# Nanobody recognition of a charged strand surface on a COQ10-like START domain protein

The target was a coenzyme Q-binding protein COQ10 START domain-containing protein from an unclassified gammaproteobacterium, and the binder was a nanobody (VHH). The structures and the binding outcomes described here were all computed, and none has been measured in the laboratory.

Target sequence: MEIHYKIYCTYSCNFNLYQRIYSVNYIDKSEDINVDISTIFTLINNVNGYKSFLPWCKNSTIISNIDNIIIGEIEISKNLINWKFKTSNSYIKDKTIKLELVDGPFSHLNGEWNFKKKDNFNTQVSLYLEYQFDNRIIEMSLKPIFSSIMNSILDSFISEAFRIKNDKQT

Starting nanobody sequence: EVQLVESGGGLVQAGGSLGLSCSASGLTVSTSVMGWYRQAPGKQREFVARIMRTGSINYADTVKGRFTISRDNAKNTVYLQMNSLKPEDTAVYYCSSPDENKPRYWGQGTLVTVSS

Co-folded model of the target and the binder:
């Protein structure tokens, strides 16, 4: 349905519509979770750990962590497509992680995780992330994969945070 | 109904300055993600600047140090101050905010022309 609409309108009459729908991708999600702020913040801030629980993450590495700035690299493998990107993550412990693109197939990628303590056992976790691929050829290849990942990423971190919380009970 | 109305566009010589405004109604600027985007003829619309709900700001690399985004919560308005303008900055400038229910809200745009 959506694919048919986009294809039918590609050539001339829907260039501006195609640009509006397609050229500015974003995730803007918030969840209140029964996990303490330190657990969820530490999990999201630990880029090294992503490869152990995110099935799409072939590799993830902290290249440096100096003065609350993490340079991280993430390698995605999904649907037989492999690619990677680097971010500069400026963080304030238990408050924010601000993401900026360092390298990758994007014309821009940036955003912010926000953490709000509701009480000692409950946290509001929010993500705003915005991205645009370098060109349409790259976009056609990578957008379905990356959009799927971004739509599920908060839930993936929340699930792992609960696993960690439950393991602390042992 | 959300409305975003850009103003302040015009013709300016290279090296000059221009201030853009985005008046918002139907949403509250202080609790929204607000951004500026631009589109030159024949080119893809590109990110310029964004101010987050928290007040955190992002800029495109091509405008860092020359452009400043700000907001006036009392006037429910977002601004883009553009300094040291270059012919490459010629574009229609759009104010935009995400919407939970897609698509994003967009203004009608304001044309900025930078002559050499």
């Amino acid at each position: 349905m959506e694919i048919h609409y986009k294809i039918y309108c590609t050539y001339s009459c829907n260039f501006n519509l195609y640009q509006r729908i397609y050229s500015v991708n974003y995730i803007d999600k918030s969840e209140d979770i029964n996990v303490d702020i330190s657990t969820i913040f530490t999990l999201i801030n630990n880029v090294n750990g992503y490869k152990s629980f995110l099935p799409w993450c072939k590799n993830s590495t902290i290249i440096s962590n100096i003065d609350n700035i993490i340079i991280g690299e993430i390698e995605i493998s999904k649907n037989l497509i492999n690619w990677k990107f680097k971010t500069s993550n400026s963080y304030i412990k238990d408050k924010t992680i601000k993401l900026e693109l360092v390298d990758g197939p994007f014309s821009h990628l940036n955003g912010e995780w926000n953490f709000k303590k509701k009480d000692n056992f409950n946290t509001q976790v929010s993500l705003y992330l915005e991205y645009q691929f370098d060109n349409r050829i790259i976009e056609m290849s990578l957008k379905p994969i990356f959009s799927s990942i971004m739509n599920s990423i908060l839930d993936s971190f929340i699930s792992e945070a609960f696993r960690i919380k439950n393991d602390k009970q042992t | 109904e959300v409305q975003l109305v850009e103003s302040g566009g015009g013709l300016v010589q290279a090296g000059g300055s221009l201030g853009l405004s985005c008046s918002a109604s139907g949403l509250t600027v202080s609790t929204s993600v607000m951004g500026w985007y631009r589109q030159a003829p024949g080119k893809q619309r590109e990110f310029v600047a964004r101010i987050m709900r928290t007040g955190s700001i992002n800029y495109a690399d091509t405008v860092k140090g020359r452009f400043t985004i700000s907001r006036d919560n009392a006037k429910n308005t977002v601004y883009l101050q553009m300094n040291s303008l270059k012919p490459e900055d010629t574009a229609v400038y759009y104010c935009s905010s995400p919407d939970e229910n897609k698509p994003r809200y967009w203004g009608q745009g304001t044309l900025v022309t930078v002559s050499s």

The site posed a mixed chemical problem. Neighbouring strands of the target presented acidic side chains (D28, E100, E112 and E130) beside basic K98 and H108, polar N110, and the aromatic rings of Y26 and Y128. A nearby loop added R20, Y22 and the greasy V24. A binder therefore had to satisfy buried charge while also covering flat, partly greasy surface. In the starting nanobody, CDR2 lay over the acidic strands, and CDR3 reached towards Y26, V24 and E130. Mutations were tried in successive trials, each on the best design so far, called the parent.

## CDR2 over the acidic strands

The first trial was S56G. The binder's S56, in CDR2, hydrogen-bonded to the target's E112. With S56G, binding was predicted to weaken sharply, and the parent was kept. No reliable pose emerged, so new contacts could not be read. Glycine has no side chain with which to replace the hydroxyl's bond to E112, and this probably contributed to the loss.

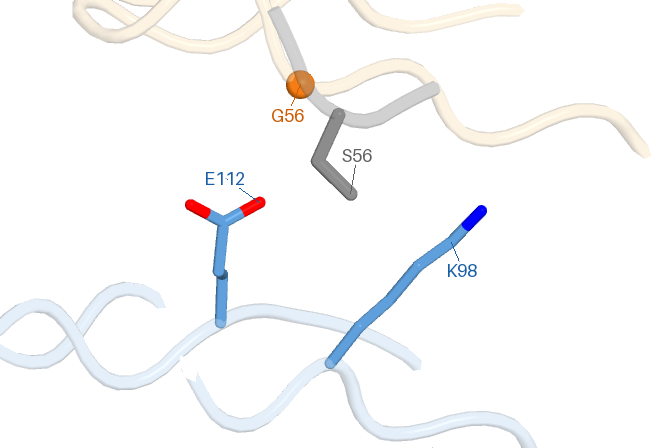
Close-up of S56G near target residues K98 and E112, with the old side chain in gray, the new one in orange and the target's residues in blue. Throughout, dashed lines are the polar contacts of just the one model drawn; only those that persist from model to model count as bonds in the text.

The next trial combined R53L + T54I + R104N. In the parent, R53 formed a salt bridge with the target's D28, and T54 hydrogen-bonded to E112. In CDR3, R104 packed on V24 and Y26, hydrogen-bonded to Y128 and paired with E130. The R53L + T54I + R104N variant was predicted to bind the target far less avidly than the parent, which stood. The model again gave no dependable pose. Leucine and isoleucine cannot pair with acids, so D28 and E112 may have been left unsatisfied, but the three mutations were not separated.

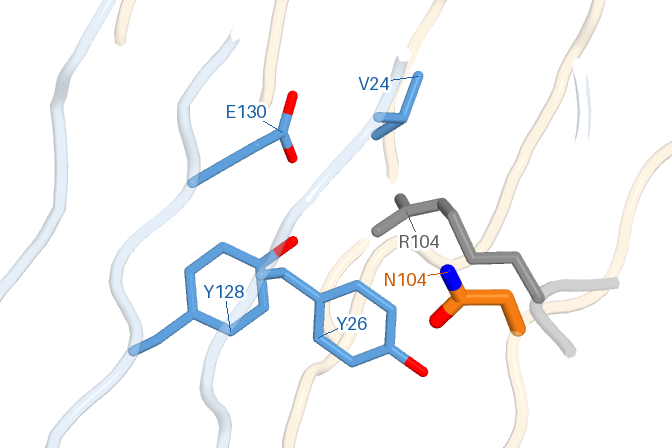
Close-up of R104N, laid onto the earlier design's pose, with target residues V24, Y26, Y128 and E130.

R53K + S56Y followed, altering the binder residues that met D28 through a salt bridge and E112 through a hydrogen bond. The variant showed much reduced predicted binding to the target, and neither mutation was carried forward. Its placement was too uncertain for contacts to be assigned. Lysine keeps the positive charge of arginine, so loss of charge is not an explanation; the far bulkier tyrosine may have fitted poorly at position 56, although the pair cannot be untangled.

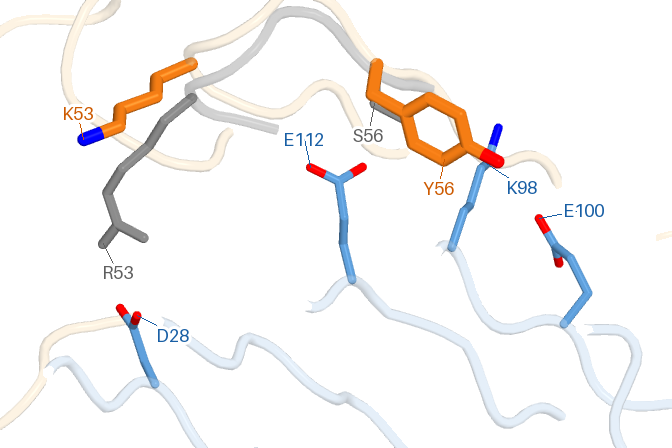
Close-up of S56Y and R53K, laid onto the earlier design's pose, with target residues D28, K98, E100 and E112.

## CDR3 against Y26, V24 and E130

Attention then moved to CDR3 with P98L + R104L. P98 packed on the target's Y26 and Y128, while R104 had the packing, hydrogen bond and salt bridge already described. With P98L + R104L, binding was predicted to weaken greatly, and the parent was unchanged. The pose could not be trusted. Leucine offers neither a charge nor an aromatic face, which may have made it a poor substitute at position 104; the share due to P98L is unknown.

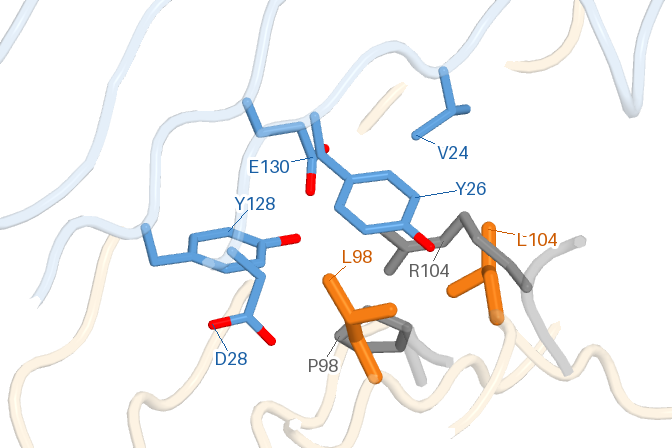
Close-up of R104L and P98L, laid onto the earlier design's pose, with target residues V24, Y26, D28, Y128 and E130.

The T54S + P103L trial paired a CDR2 residue that hydrogen-bonded to E112 with a CDR3 proline that had no steady contact with the target. The T54S + P103L variant was predicted to bind the target more avidly than the parent, and both mutations were carried forward. S54 kept the hydrogen bond to E112. L103 packed against the target's R20 and I21, its backbone hydrogen-bonded to Y26, and neighbouring K102 gained a hydrogen bond to N151. The new CDR3 contacts are a plausible source of the gain, though T54S was not tested apart from them.

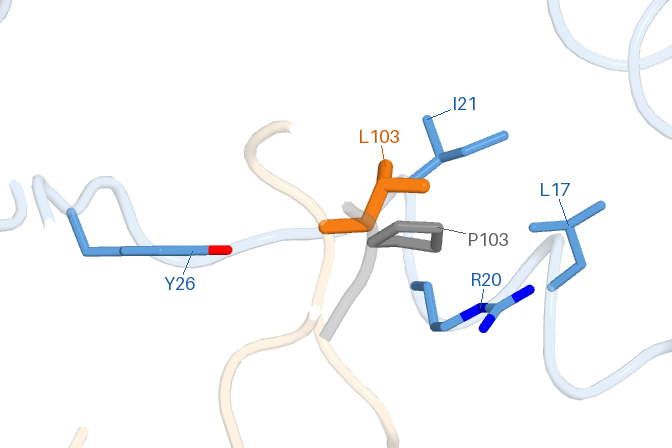
Close-up of P103L with target residues L17, R20, I21 and Y26.

R104F was then tried alone. In the new parent, R104 packed on S23, V24 and Y26, hydrogen-bonded to Y128 and formed a salt bridge with E130. The variant showed essentially unchanged predicted binding to the target, and R104 was retained. F104 packed on V24, Y26 and E130. The binder's Y37 shifted its contacts from E130 to H108, and the K102 bond to N151 disappeared. Aromatic packing probably offset the lost charge pairing.

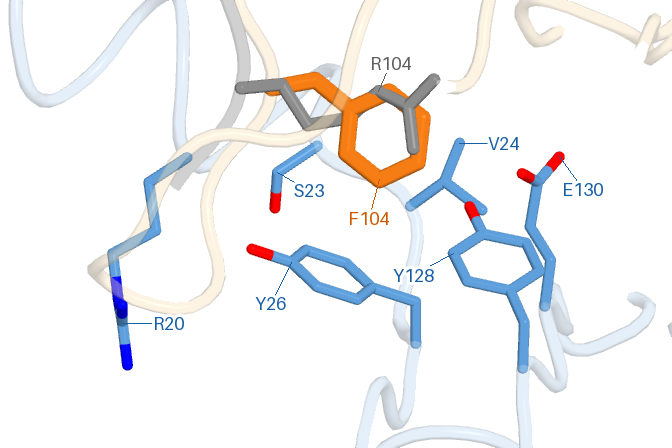
Close-up of R104F with target residues R20, S23, V24, Y26, Y128 and E130.

The same mutation returned in M52F + D99G + R104F. M52, in CDR2, packed on the target's G111 and Y128. D99, in CDR3, formed a salt bridge with R20 and a backbone hydrogen bond to Y26. With M52F + D99G + R104F, binding was predicted to improve, and all three mutations entered the parent. F52 covered K98, G111, E112 and Y128, while G99 kept its backbone bond to Y26 and F104 packed on V24 and Y26. Since R104F alone had made little difference, the gain probably depended on M52F, D99G or the combination. The broader ring at position 52 is one likely contributor.

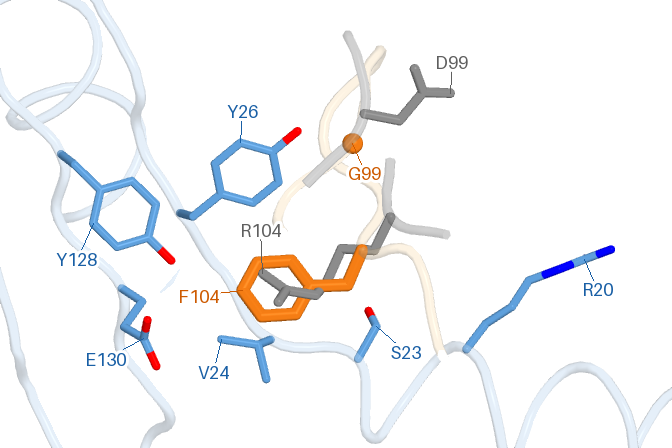
Close-up of R104F and D99G with target residues R20, S23, V24, Y26, Y128 and E130.

## Both loops across the strands

I57T changed a CDR2 residue whose backbone hydrogen-bonded to the target's K98. The I57T variant was predicted to bind the target about as well as the parent, and I57 was kept. T57 preserved the backbone bond, although N58 lost its own hydrogen bond to K98. Because the main contact at position 57 came from the backbone, the side chain probably mattered less.

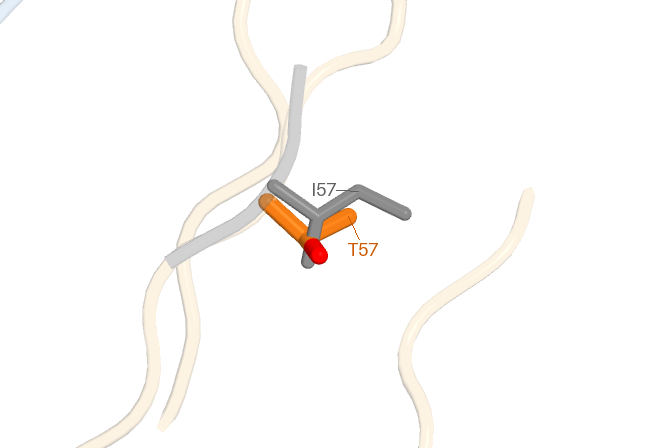
Close-up of I57T, where no target residue lies close enough to be drawn.

F52T + F104H altered both aromatic positions: F52, on K98, G111, E112 and Y128, and F104, on V24 and Y26. The variant showed greatly reduced predicted binding to the target, and the parent stood. T52 hydrogen-bonded to E112 and packed there, but no longer covered the other three residues. H104 still packed on V24 and Y26. The smaller surface of threonine may have hurt, though the contacts do not fully account for so large a loss.

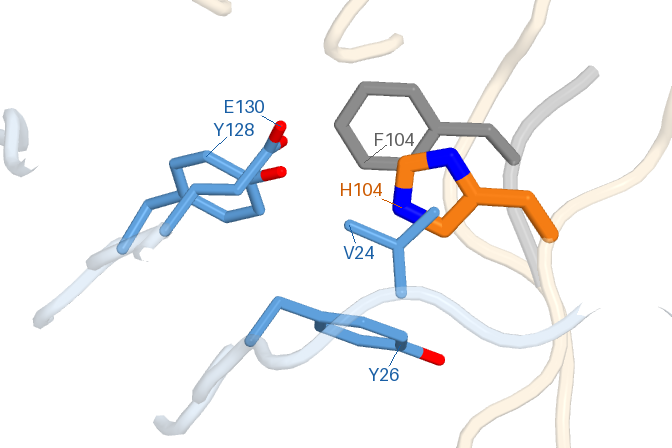
Close-up of F104H with target residues V24, Y26, Y128 and E130.

In I57W + G99D + F104A, the first two positions made backbone hydrogen bonds to K98 and Y26 respectively, and F104 packed on V24 and Y26. With I57W + G99D + F104A, binding was predicted to weaken markedly, so none was adopted. Both backbone bonds survived, and D99 added a second hydrogen bond to Y26, but A104 made only slight contact with I21 and Y26. Alanine was probably too small to replace the phenylalanine ring, although the other mutations may also have contributed.

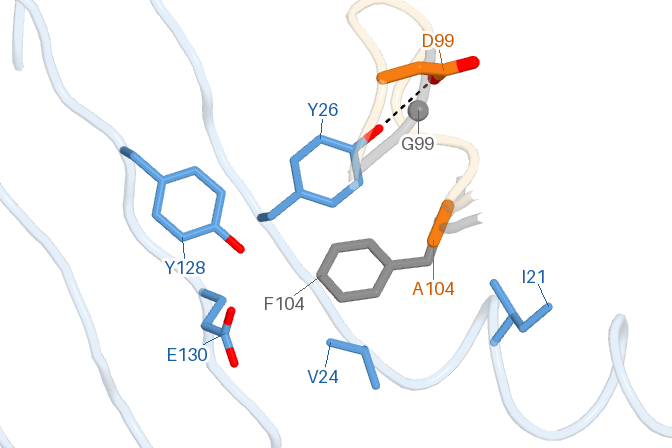
Close-up of F104A and G99D with target residues I21, V24, Y26, Y128 and E130.

V33F + N58E + E100Y touched three loops. V33, in CDR1, packed on the target's Y128. N58 hydrogen-bonded to K98, N110 and the backbone of L99, and packed on K98, E100 and N110. The binder's own E100, in CDR3, made only slight contact with Y26. The V33F + N58E + E100Y variant was predicted to bind the target far less avidly than the parent, which remained in place. No firm pose was found. A negative charge at position 58 would probably be repelled by the target's E100, but the trial did not isolate N58E.

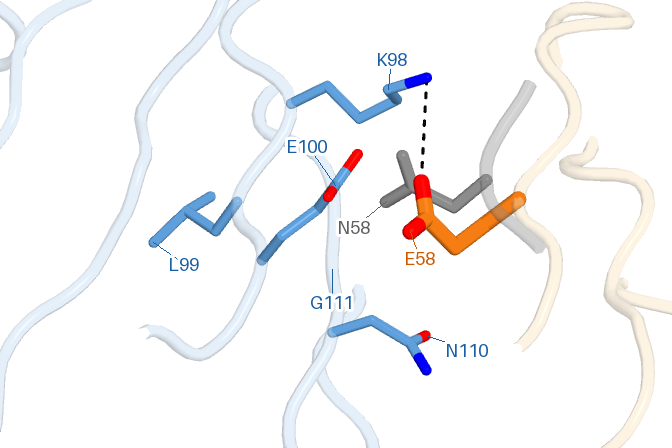
Close-up of N58E with target residues K98, L99, E100, N110 and G111.

R50K + S54T + G99L changed residues that formed, in order, a salt bridge with E130, a hydrogen bond to E112 and a backbone hydrogen bond to Y26. The variant showed reduced predicted binding to the target, and the parent was retained. All three of those contacts persisted, and T54 also packed on E112 and N114. The binder's R45 gained packing on Y22 but lost its backbone bond to Q132. These contacts do not clearly explain the decline.

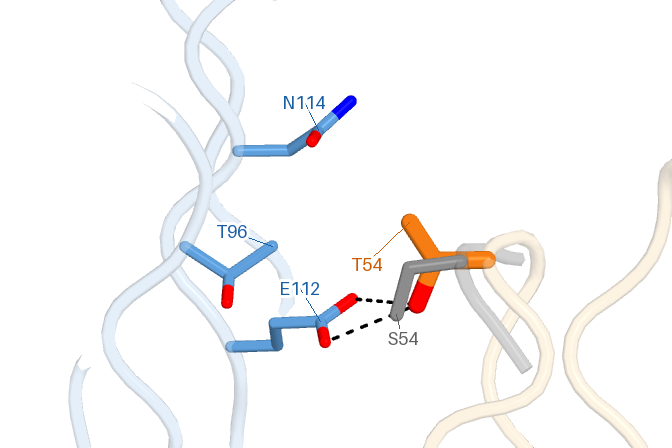
Close-up of S54T with target residues T96, E112 and N114.

R50V + F52D removed the arginine paired with E130 and the ring spread over K98, G111, E112 and Y128. With R50V + F52D, binding was predicted to weaken sharply, and neither mutation was kept. The model gave no settled pose. Valine cannot pair with E130, and an aspartate near E112 would probably be repelled, so either mutation could have done harm.

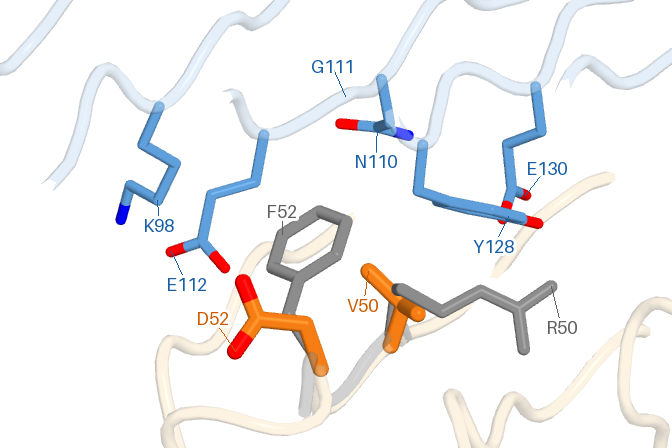
Close-up of F52D and R50V, laid onto the earlier design's pose, with target residues K98, N110, G111, E112, Y128 and E130.

## Position 58 and the reach of CDR3

N58S tested position 58 alone, where asparagine held the hydrogen bonds to K98, N110 and the L99 backbone. The N58S variant was predicted to bind the target more avidly than the parent, and S58 was carried forward. It hydrogen-bonded to the target's E100 and packed on E100 and N110, while the binder's K64 lost its salt bridge with E100. The contact list grew shorter, so it does not explain the gain; a better fit for the smaller side chain is possible.

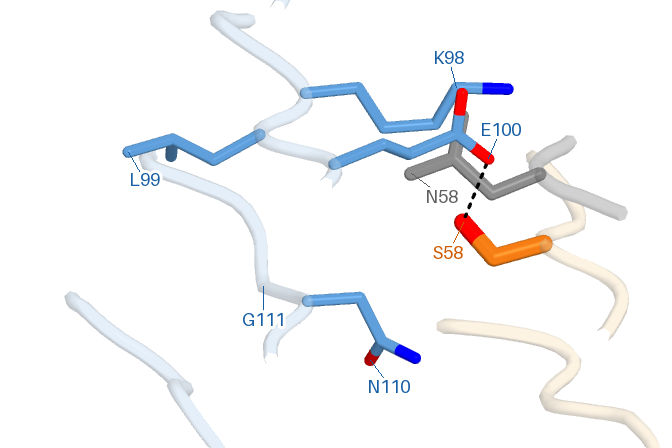
Close-up of N58S with target residues K98, L99, E100, N110 and G111.

K102R addressed the CDR3 lysine that hydrogen-bonded to the target's N151. The variant showed no real change in predicted binding to the target, and K102 was kept. R102 made the same hydrogen bond, although the pose shifted. The two side chains are both long and positively charged, which probably explains the tolerance.

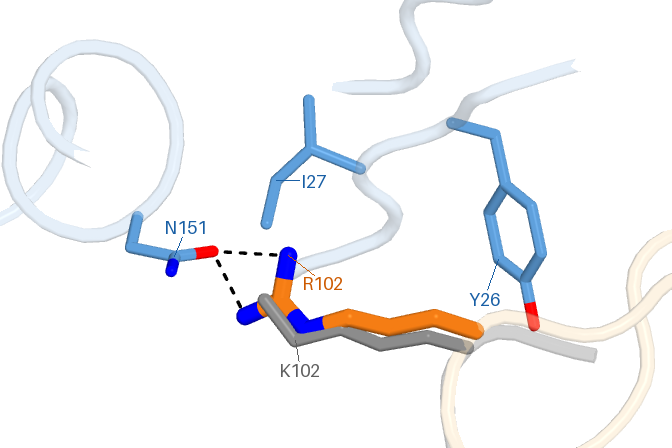
Close-up of K102R with target residues Y26, I27 and N151.

S54T + S58N + F104L altered the hydrogen bonds to E112 and E100 and the aromatic packing on V24, Y26 and E130. With S54T + S58N + F104L, binding was predicted to weaken greatly, and the parent was left alone. The pose moved. T54 kept its bond to E112, N58 regained a hydrogen bond to K98, and K64 again paired with E100. L104 still packed on V24 and Y26 but not on E130. Loss of the aromatic ring may have contributed, alongside the return of asparagine at position 58.

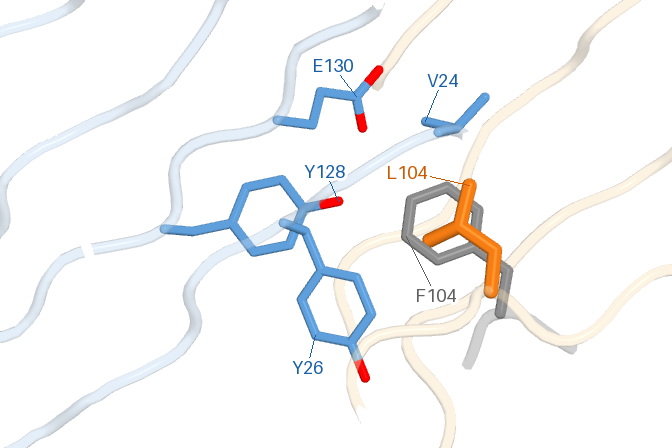
Close-up of F104L with target residues V24, Y26, Y128 and E130.

F104Y kept a ring at the position that packed on V24, Y26 and E130. The F104Y variant was predicted to bind the target about as well as the parent, and F104 stayed. Y104 retained all three packing contacts and added a hydrogen bond to E130. The pose shifted, with contacts gained and lost around R45, R50, Y37 and F47. The shared aromatic ring probably accounts for the similar result.

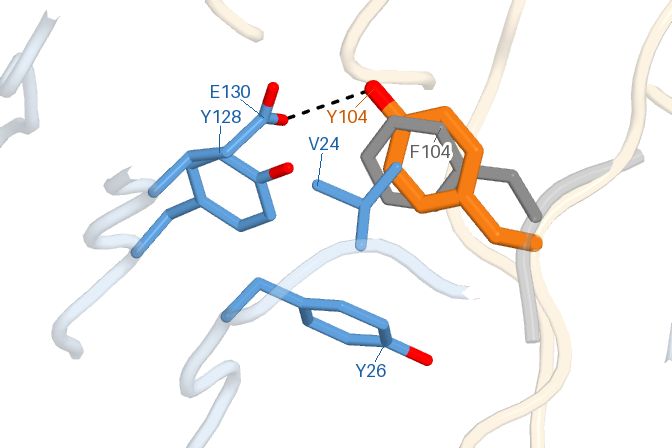
Close-up of F104Y with target residues V24, Y26, Y128 and E130.

## The final interface

The best design carried M52F + T54S + N58S + D99G + P103L + R104F, and was predicted to bind far more strongly than the starting nanobody.

Final nanobody sequence: EVQLVESGGGLVQAGGSLGLSCSASGLTVSTSVMGWYRQAPGKQREFVARIFRSGSISYADTVKGRFTISRDNAKNTVYLQMNSLKPEDTAVYYCSSPGENKLFYWGQGTLVTVSS

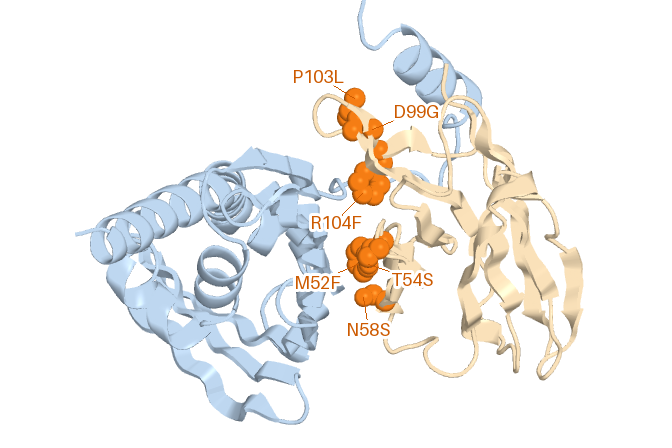
The whole final complex, with the target in pale blue, the binder in pale orange and the side chains that differ from the start shown as orange spheres.

## What this target wants from a binder

The predictions favored a CDR2 that answers the acidic strands with small hydroxyls and positive charge. Serine at position 56 had the clearest support, since glycine alone was costly there. Position 54 kept its bond to E112 with either serine or threonine, but the preference between them was never isolated. Arginine at 53 and 50 matched D28 and E130; their replacements fared poorly, though always in company. At 58, serine was favored over asparagine by a direct test.

Flat, greasy cover was favored at two positions. Phenylalanine at 52 spread across the strands, and its threonine and aspartate replacements appeared only in losing combinations. At 104, phenylalanine, tyrosine and the original arginine performed similarly in single tests, whereas small or non-aromatic neutral side chains appeared only in weaker variants. Leucine at 103 and glycine at 99 arrived with gains that they may not own. Lysine or arginine suited 102, and 57 tolerated threonine.

The predictions advise against placing acidic side chains opposite E100 or E112, removing the hydroxyl at 56, or judging a mutation by its number of contacts alone.